Q: What is the target?

A: FlgB from Planctomycetota, a rod protein of the bacterial flagellar basal body. The binder is a nanobody. All structures and outcomes here are computed, and none is measured.

Q: The target sequence is: MLNRLFGAGSLSALETMLRFSTERQRVIATNLANVDTRGYRARDLSEGDFRRALDGAFAGRGVPGAFDVREAEDAGALKPGGNNVDLESETAKMVRNGLLHGTAATLLAHQFSLLREAVAGHVIS

The starting nanobody, numbered sequentially rather than by an antibody scheme, is: QVQLVESGGGVVQPGRSLRLSCAASGSSFRINTMGWYRQAPGKQRELVASILNYGGITNYADSVKGRFTISRDNSKNTMYLQMNSLKPEDTAVYYCYAIGYRIIGPGRVSVDRYWGQGTQVTVSS

Predicted complex (target, then binder):
């Protein structure tokens, strides 16, 4: 994946990573906020949907507008109140998703810097 | 160990405002989420509002959207809940909560929950 981020379709793939990670962070925040809410069921985005969106971005099919929010496949066991939020799992997911977002944001900023320098570069060669 | 100290509760007339505060103190864990739950007599405890440290992502219960605002003072490790247009239905004990974590290895976190003692909010004519 990393070596593809510096090839064709890299801007679309980086944008896909930012959109996925931004939306996923909102879902994780809601799960963590509701850790003690009776009957609450953890939700997440699909890693499969993300992988397909990345493949599409590299193939030139553009960036998805949104990702489906689904019941979390990796949710914890039901607690006596019917809540299945696993704090350790959700927090680890938050940390990993934050790394994905930060990496995508940094690489995208670098790509724009390179494009600006190329545009501002040489008038005559 | 994190300790949470709440303040700002009281008795007010409908339509008035209150501002709740929650100061976090202690060390060893990073705070990833802070927020408020409330519990009215004979009712289940419910989420009111939360704020995720990463990205400042907020969540609100539908019953308080547009009336309550959660915020964080980064310099004082203090969270606030501004409660405007208070209704008798907002009468409850309001509990500050926080979720803290510590990275204990590659991809592994230790997580803990902290609760305040609660502060009474009473809205009556």

Where is the site?

A: Mainly on two helical stretches of the target, Gln25 to Ala33 and Leu87 to Gly102, plus Val35 and Asp36 in a loop.

Q: Binder Ser50 in CDR2 rests on target Ala33, and Val111 in CDR3 on Leu87, Glu88 and Thr91. Is S50N/V111L worse than the start?

A: Yes, it is predicted to be far worse, with no reliable pose. Either larger side chain could crowd the interface.

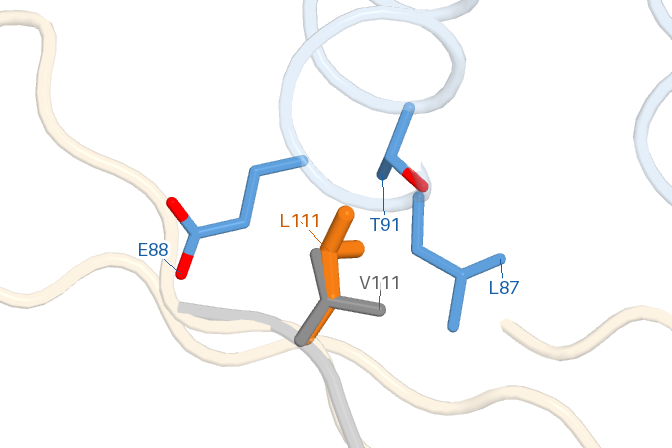
V111L overlaid on the earlier pose near Leu87, Glu88 and Thr91, with the old side chain gray, the new orange and target residues blue. Dashes in these pictures mark polar contacts in a single prediction; the text follows the consensus of the predictions, so the two can differ.

Q: Gly107 in CDR3 grazes target Ala92. Is G107D likely to be harmful?

A: Yes, likely harmful. The model finds no convincing pose, so contacts cannot explain why.

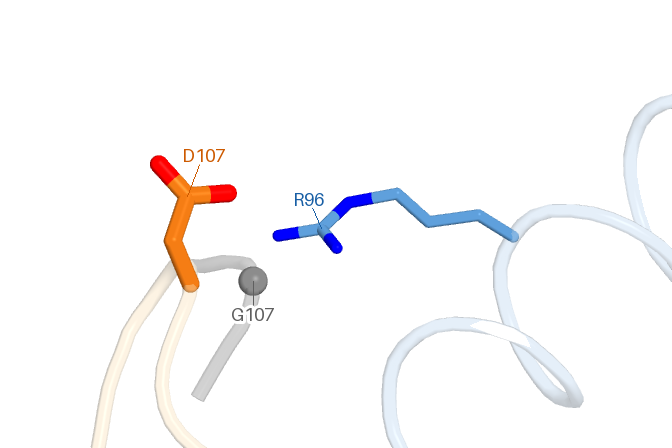
G107D overlaid on the earlier pose near target Arg96.

Q: Tyr101 in CDR3 lies against target Thr91, Met94 and Val95. Would ordering Y101L give me a better binder?

A: No, a far worse one is expected, with no dependable placement. Leucine may not span this patch as the ring does.

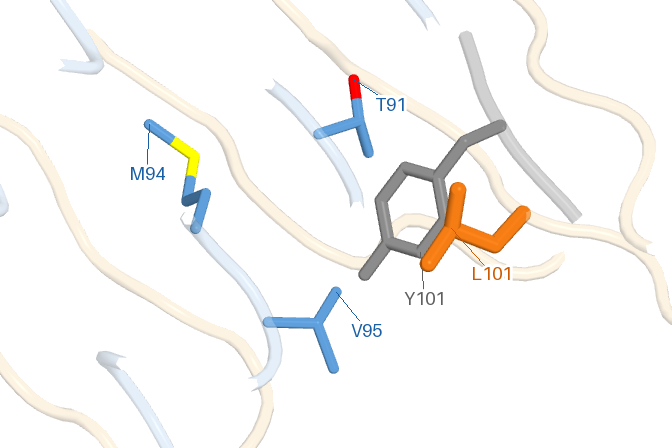
Y101L with target Thr91, Met94 and Val95.

Q: Asn32 in CDR1 touches target Met94. What's the verdict on N32D?

A: Very unfavorable: much weaker predicted binding and an uncertain pose. A charge beside nonpolar methionine is probably costly.

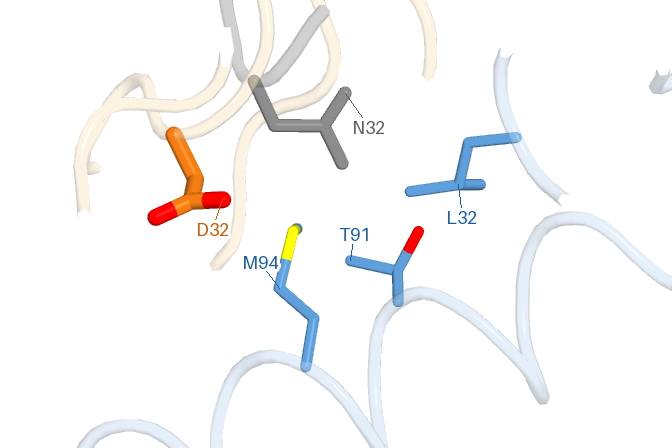
N32D with target Leu32, Thr91 and Met94.

Q: In CDR3, Ile99 meets target Leu32 and Leu87, while Ser110 has no lasting contact. Is I99V/S110K worse than the start?

A: Yes, it is predicted worse, without a trustworthy pose. Valine may leave a hydrophobic gap, though the lysine could equally be responsible.

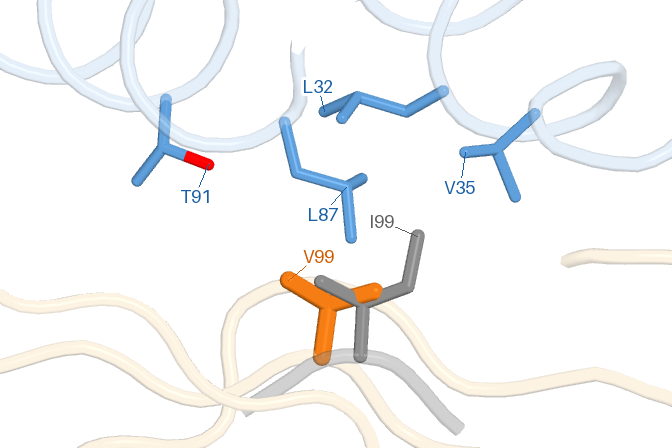
I99V with target Leu32, Val35, Leu87 and Thr91.

Q: Leu52 in CDR2 nestles against target Gln25, Ala29 and Met94. Is L52I likely to hurt binding?

A: Yes, it likely does, and the pose becomes uncertain. Isoleucine branches nearer the backbone, which may fit poorly here.

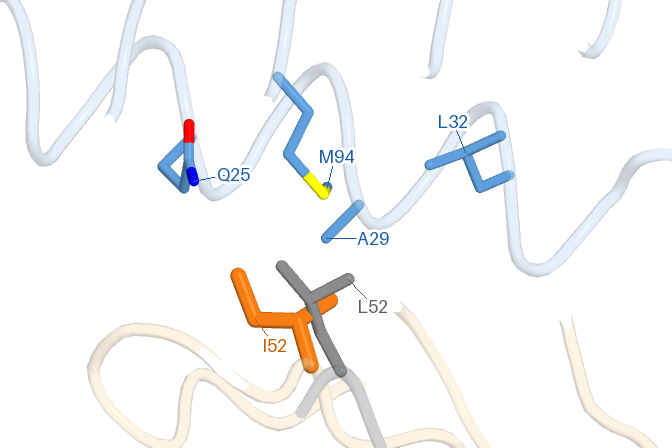
L52I with target Gln25, Ala29, Leu32 and Met94.

Q: Would ordering L52R, replacing that same leucine, give me a better binder?

A: No, the prediction is far worse, with no credible pose. This largely nonpolar spot seems to need both leucine's shape and its lack of charge.

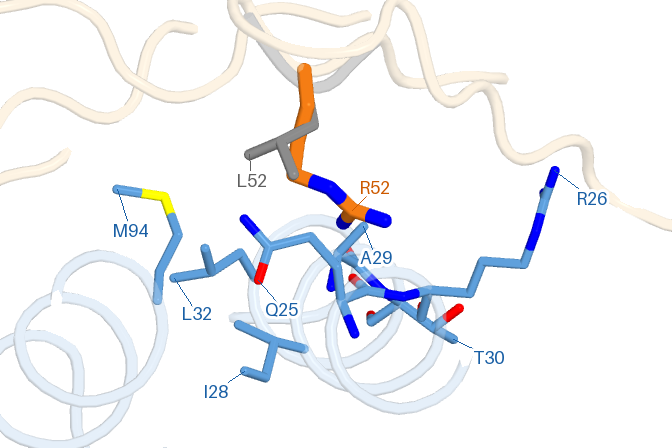
L52R overlaid on the earlier pose near target Gln25, Ala29 and Met94.

Q: Neither Ser28 in CDR1 nor Gly55 in CDR2 keeps contact with the target. What's the verdict on S28D/G55L?

A: Favorable: stronger predicted binding, making this the best design so far. Leu55 reaches target Gln25 and His101, and binder Tyr54 now also leans on His101. Asp28 makes no steady contact, so leucine's added surface is the likelier cause, though this variant cannot separate them.

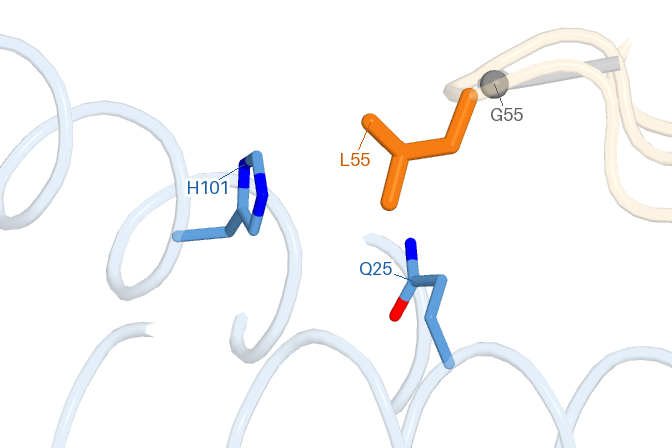
G55L with target Gln25 and His101.

Q: Ile57 in CDR2 covers target Gln25, Arg26 and Ala29. Is I57P worse than the best design so far?

A: Yes, far worse in the prediction, with no settled pose. Proline may distort the backbone while covering less of the helix.

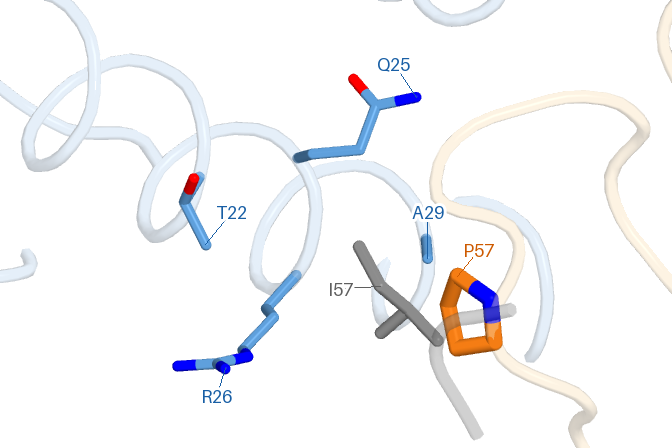
I57P with target Gln25, Arg26 and Ala29.

Q: Binder Tyr97 brushes target Leu32 and Ala33, and Tyr101 sits on Thr91, Met94 and Val95. Is Y97L/Y101V likely to be harmful?

A: Yes, likely very harmful, and no reliable pose emerges. This fits a need for the ring at 101, though Y97L may contribute.

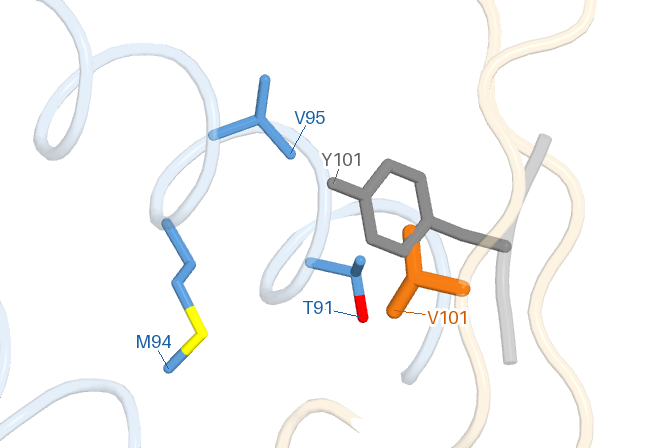
Y101V with target Thr91, Met94 and Val95.

Q: Binder Asn32 still touches target Met94. Would ordering N32P give me a better binder?

A: Yes, a better one is expected, and it becomes the best design so far. Pro32 keeps the Met94 contact. Its nonpolar ring probably suits methionine better than asparagine or aspartate, and may stiffen CDR1.

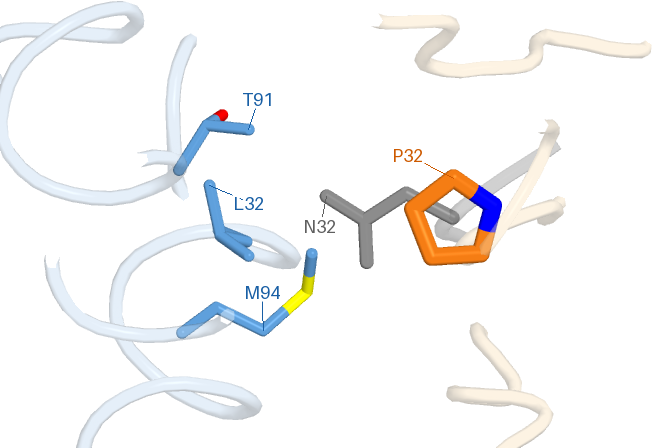
N32P with target Leu32, Thr91 and Met94.

Q: Binder Ile57 lies on target Gln25, Arg26 and Ala29, and Gly107 skims Ala92 and Arg96. What's the verdict on I57P/G107D?

A: Very unfavorable: much weaker predicted binding and no clear pose. Each change has already fared poorly alone, and the proline could account for this.

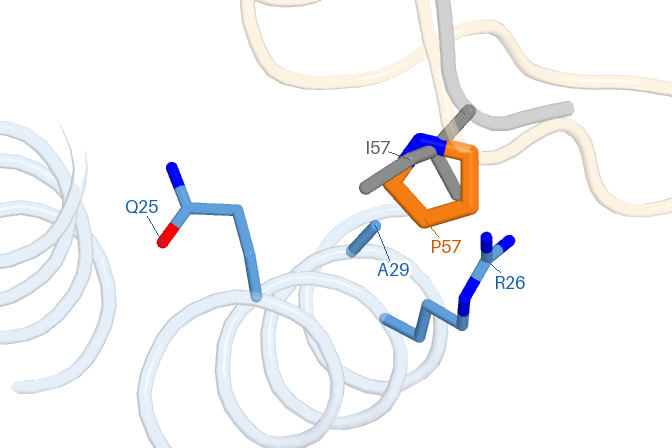
I57P overlaid on the earlier pose near target Gln25, Arg26 and Ala29.

Q: Thr33 in CDR1 just reaches target Leu32. Tyr54 in CDR2 rests on target Gly98 and His101, hydrogen bonding to the latter. Is T33S/Y54F worse than the best design so far?

A: No, it is predicted about equivalent, and is not kept. Ser33 has no steady contact, while Phe54 meets Gln25 and His101 without the hydrogen bond. Binder Leu52 and Leu55 lose Gln25, and Leu52 also loses Met94. The tyrosine hydroxyl seems dispensable, unless the changes offset each other.

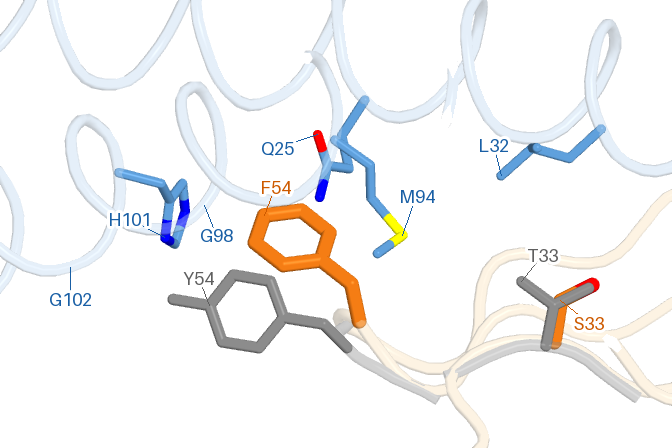
Y54F and T33S with target Gln25, Leu32, Gly98 and His101.

Q: Is T33M, replacing that threonine at the edge of target Leu32, likely to be harmful?

A: No, likely beneficial, and it is now the best design so far. Met33 spreads across target Ala29, Leu32 and Ala33, although binder Ser50 loses Ala33 and Leu52 loses Met94. The long, flexible side chain probably fills nonpolar space that threonine leaves open.

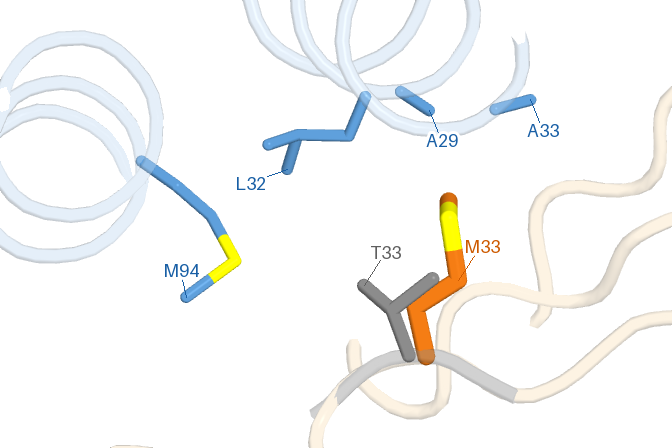
T33M with target Ala29, Leu32, Ala33 and Met94.

Q: With binder Met33 on target Ala29, Leu32 and Ala33, would ordering M33I give me a better binder?

A: No, a worse one is predicted. Ile33 keeps Ala29 and Leu32 but misses Ala33. Binder Tyr37, Ile57 and Arg113 also lose packing against target Asp36, Ala29 and Leu87, respectively. Reach seems to matter as well as hydrophobicity.

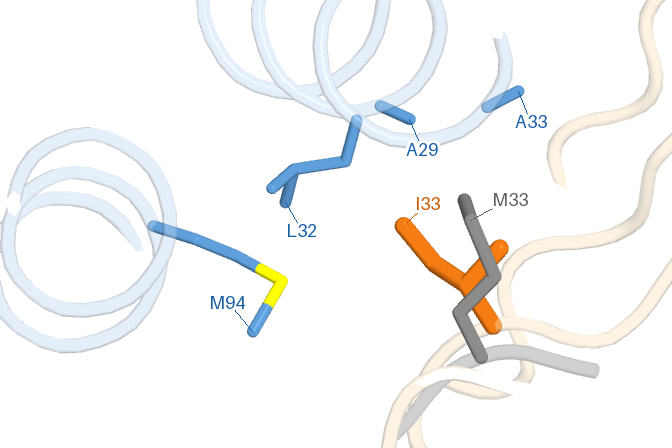
M33I with target Ala29, Leu32, Ala33 and Met94.

Q: Binder Leu55 contacts target Gln25 and His101. What's the verdict on L55G?

A: Very unfavorable: much weaker predicted binding. Glycine holds neither contact, and binder Tyr54 loses its hydrogen bond to His101. Farther away, binder Tyr37 and Gln44 stop packing against target Asp36 and Arg38. Since Asp28 remains, this isolates the leucine's value.

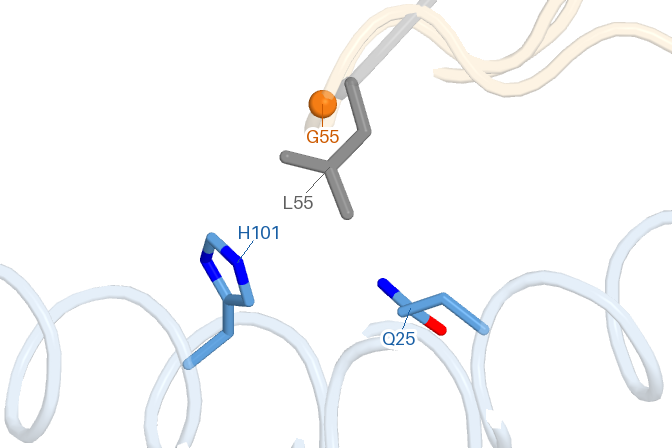
L55G with target Gln25 and His101.

Q: Binder Ile99 meets target Leu32 and Leu87, and Gly107 lightly touches Ala92 and Arg96. Is I99L/G107D worse than the best design so far?

A: No, it is predicted better, and is carried forward. Asp107 forms a salt bridge with target Arg96, while Leu99 only brushes Leu32, Leu87 and Thr91. Binder Tyr37 shifts its hydrogen bonding from target Ala33 to Asp36, Leu52 regains Met94 and Asn59 gains Ala33, while Met33 loses Ala33 and Gln44 loses Arg38.

The salt bridge may help, but G107D alone hurts the starting design in the predictions. Its value may depend on Leu99 or the earlier changes, so neither change gets sole credit.

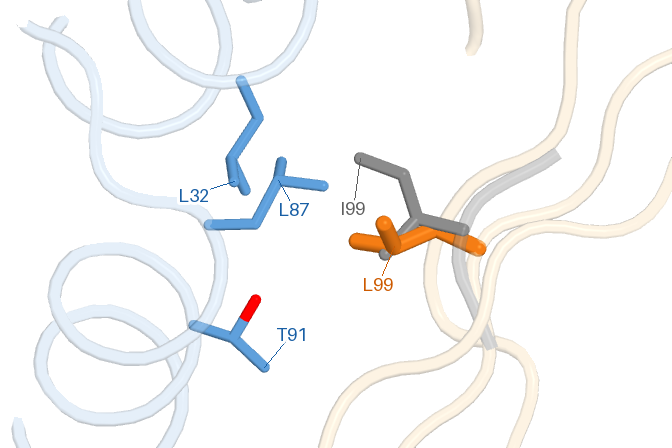
I99L with target Leu32, Leu87 and Thr91.

Q: Binder Tyr54 lies on target Gly98 and His101, and Ile57 on Gln25, Arg26 and Ala29. Is Y54R/I57K likely to be harmful?

A: Yes, likely very harmful, with no convincing pose. Two packing side chains become positively charged, and target Arg26 may repel the lysine, but their effects cannot be separated.

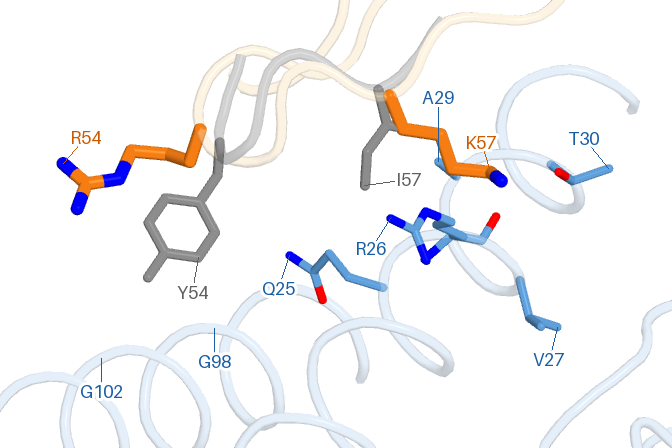
I57K and Y54R overlaid on the earlier pose near target Gln25, Arg26, Ala29 and Gly98.

Q: Which design is best overall?

A: The one with S28D/N32P/T33M/G55L/I99L/G107D, predicted to bind far better than the start, with a confidently modelled interface: QVQLVESGGGVVQPGRSLRLSCAASGSDFRIPMMGWYRQAPGKQRELVASILNYLGITNYADSVKGRFTISRDNSKNTMYLQMNSLKPEDTAVYYCYALGYRIIGPDRVSVDRYWGQGTQVTVSS

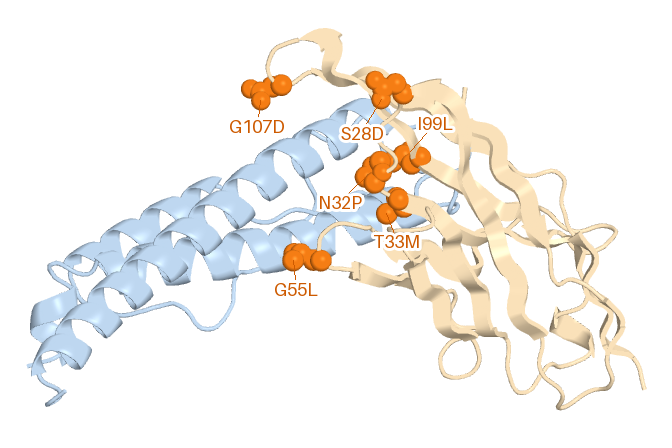
The final complex, with the target pale blue, the binder pale orange and side chains that differ from the start as orange spheres.

Q: What does this target want from a binder?

A: The predictions favor well-shaped, uncharged side chains along its helices: binder Pro32 on target Met94, Met33 on Ala29 and Leu32, Leu52 between Gln25, Ala29 and Met94, Leu55 on Gln25 and His101, and Ile57 beside Arg26. They also favor aromatic rings at binder positions 54 and 101, facing target His101 and Val95, respectively. Binder Val109 and Val111 cover target Glu88 and Thr91.

The modelled salt bridges join binder Arg113 to target Asp36 and, in the final design with Leu99, binder Asp107 to target Arg96. In the binder, the predictions argue against charge at 32 or 52, paired positive charges at 54 and 57, isoleucine at 33 or 52, proline at 57, glycine at 55 and smaller aliphatic side chains at 101.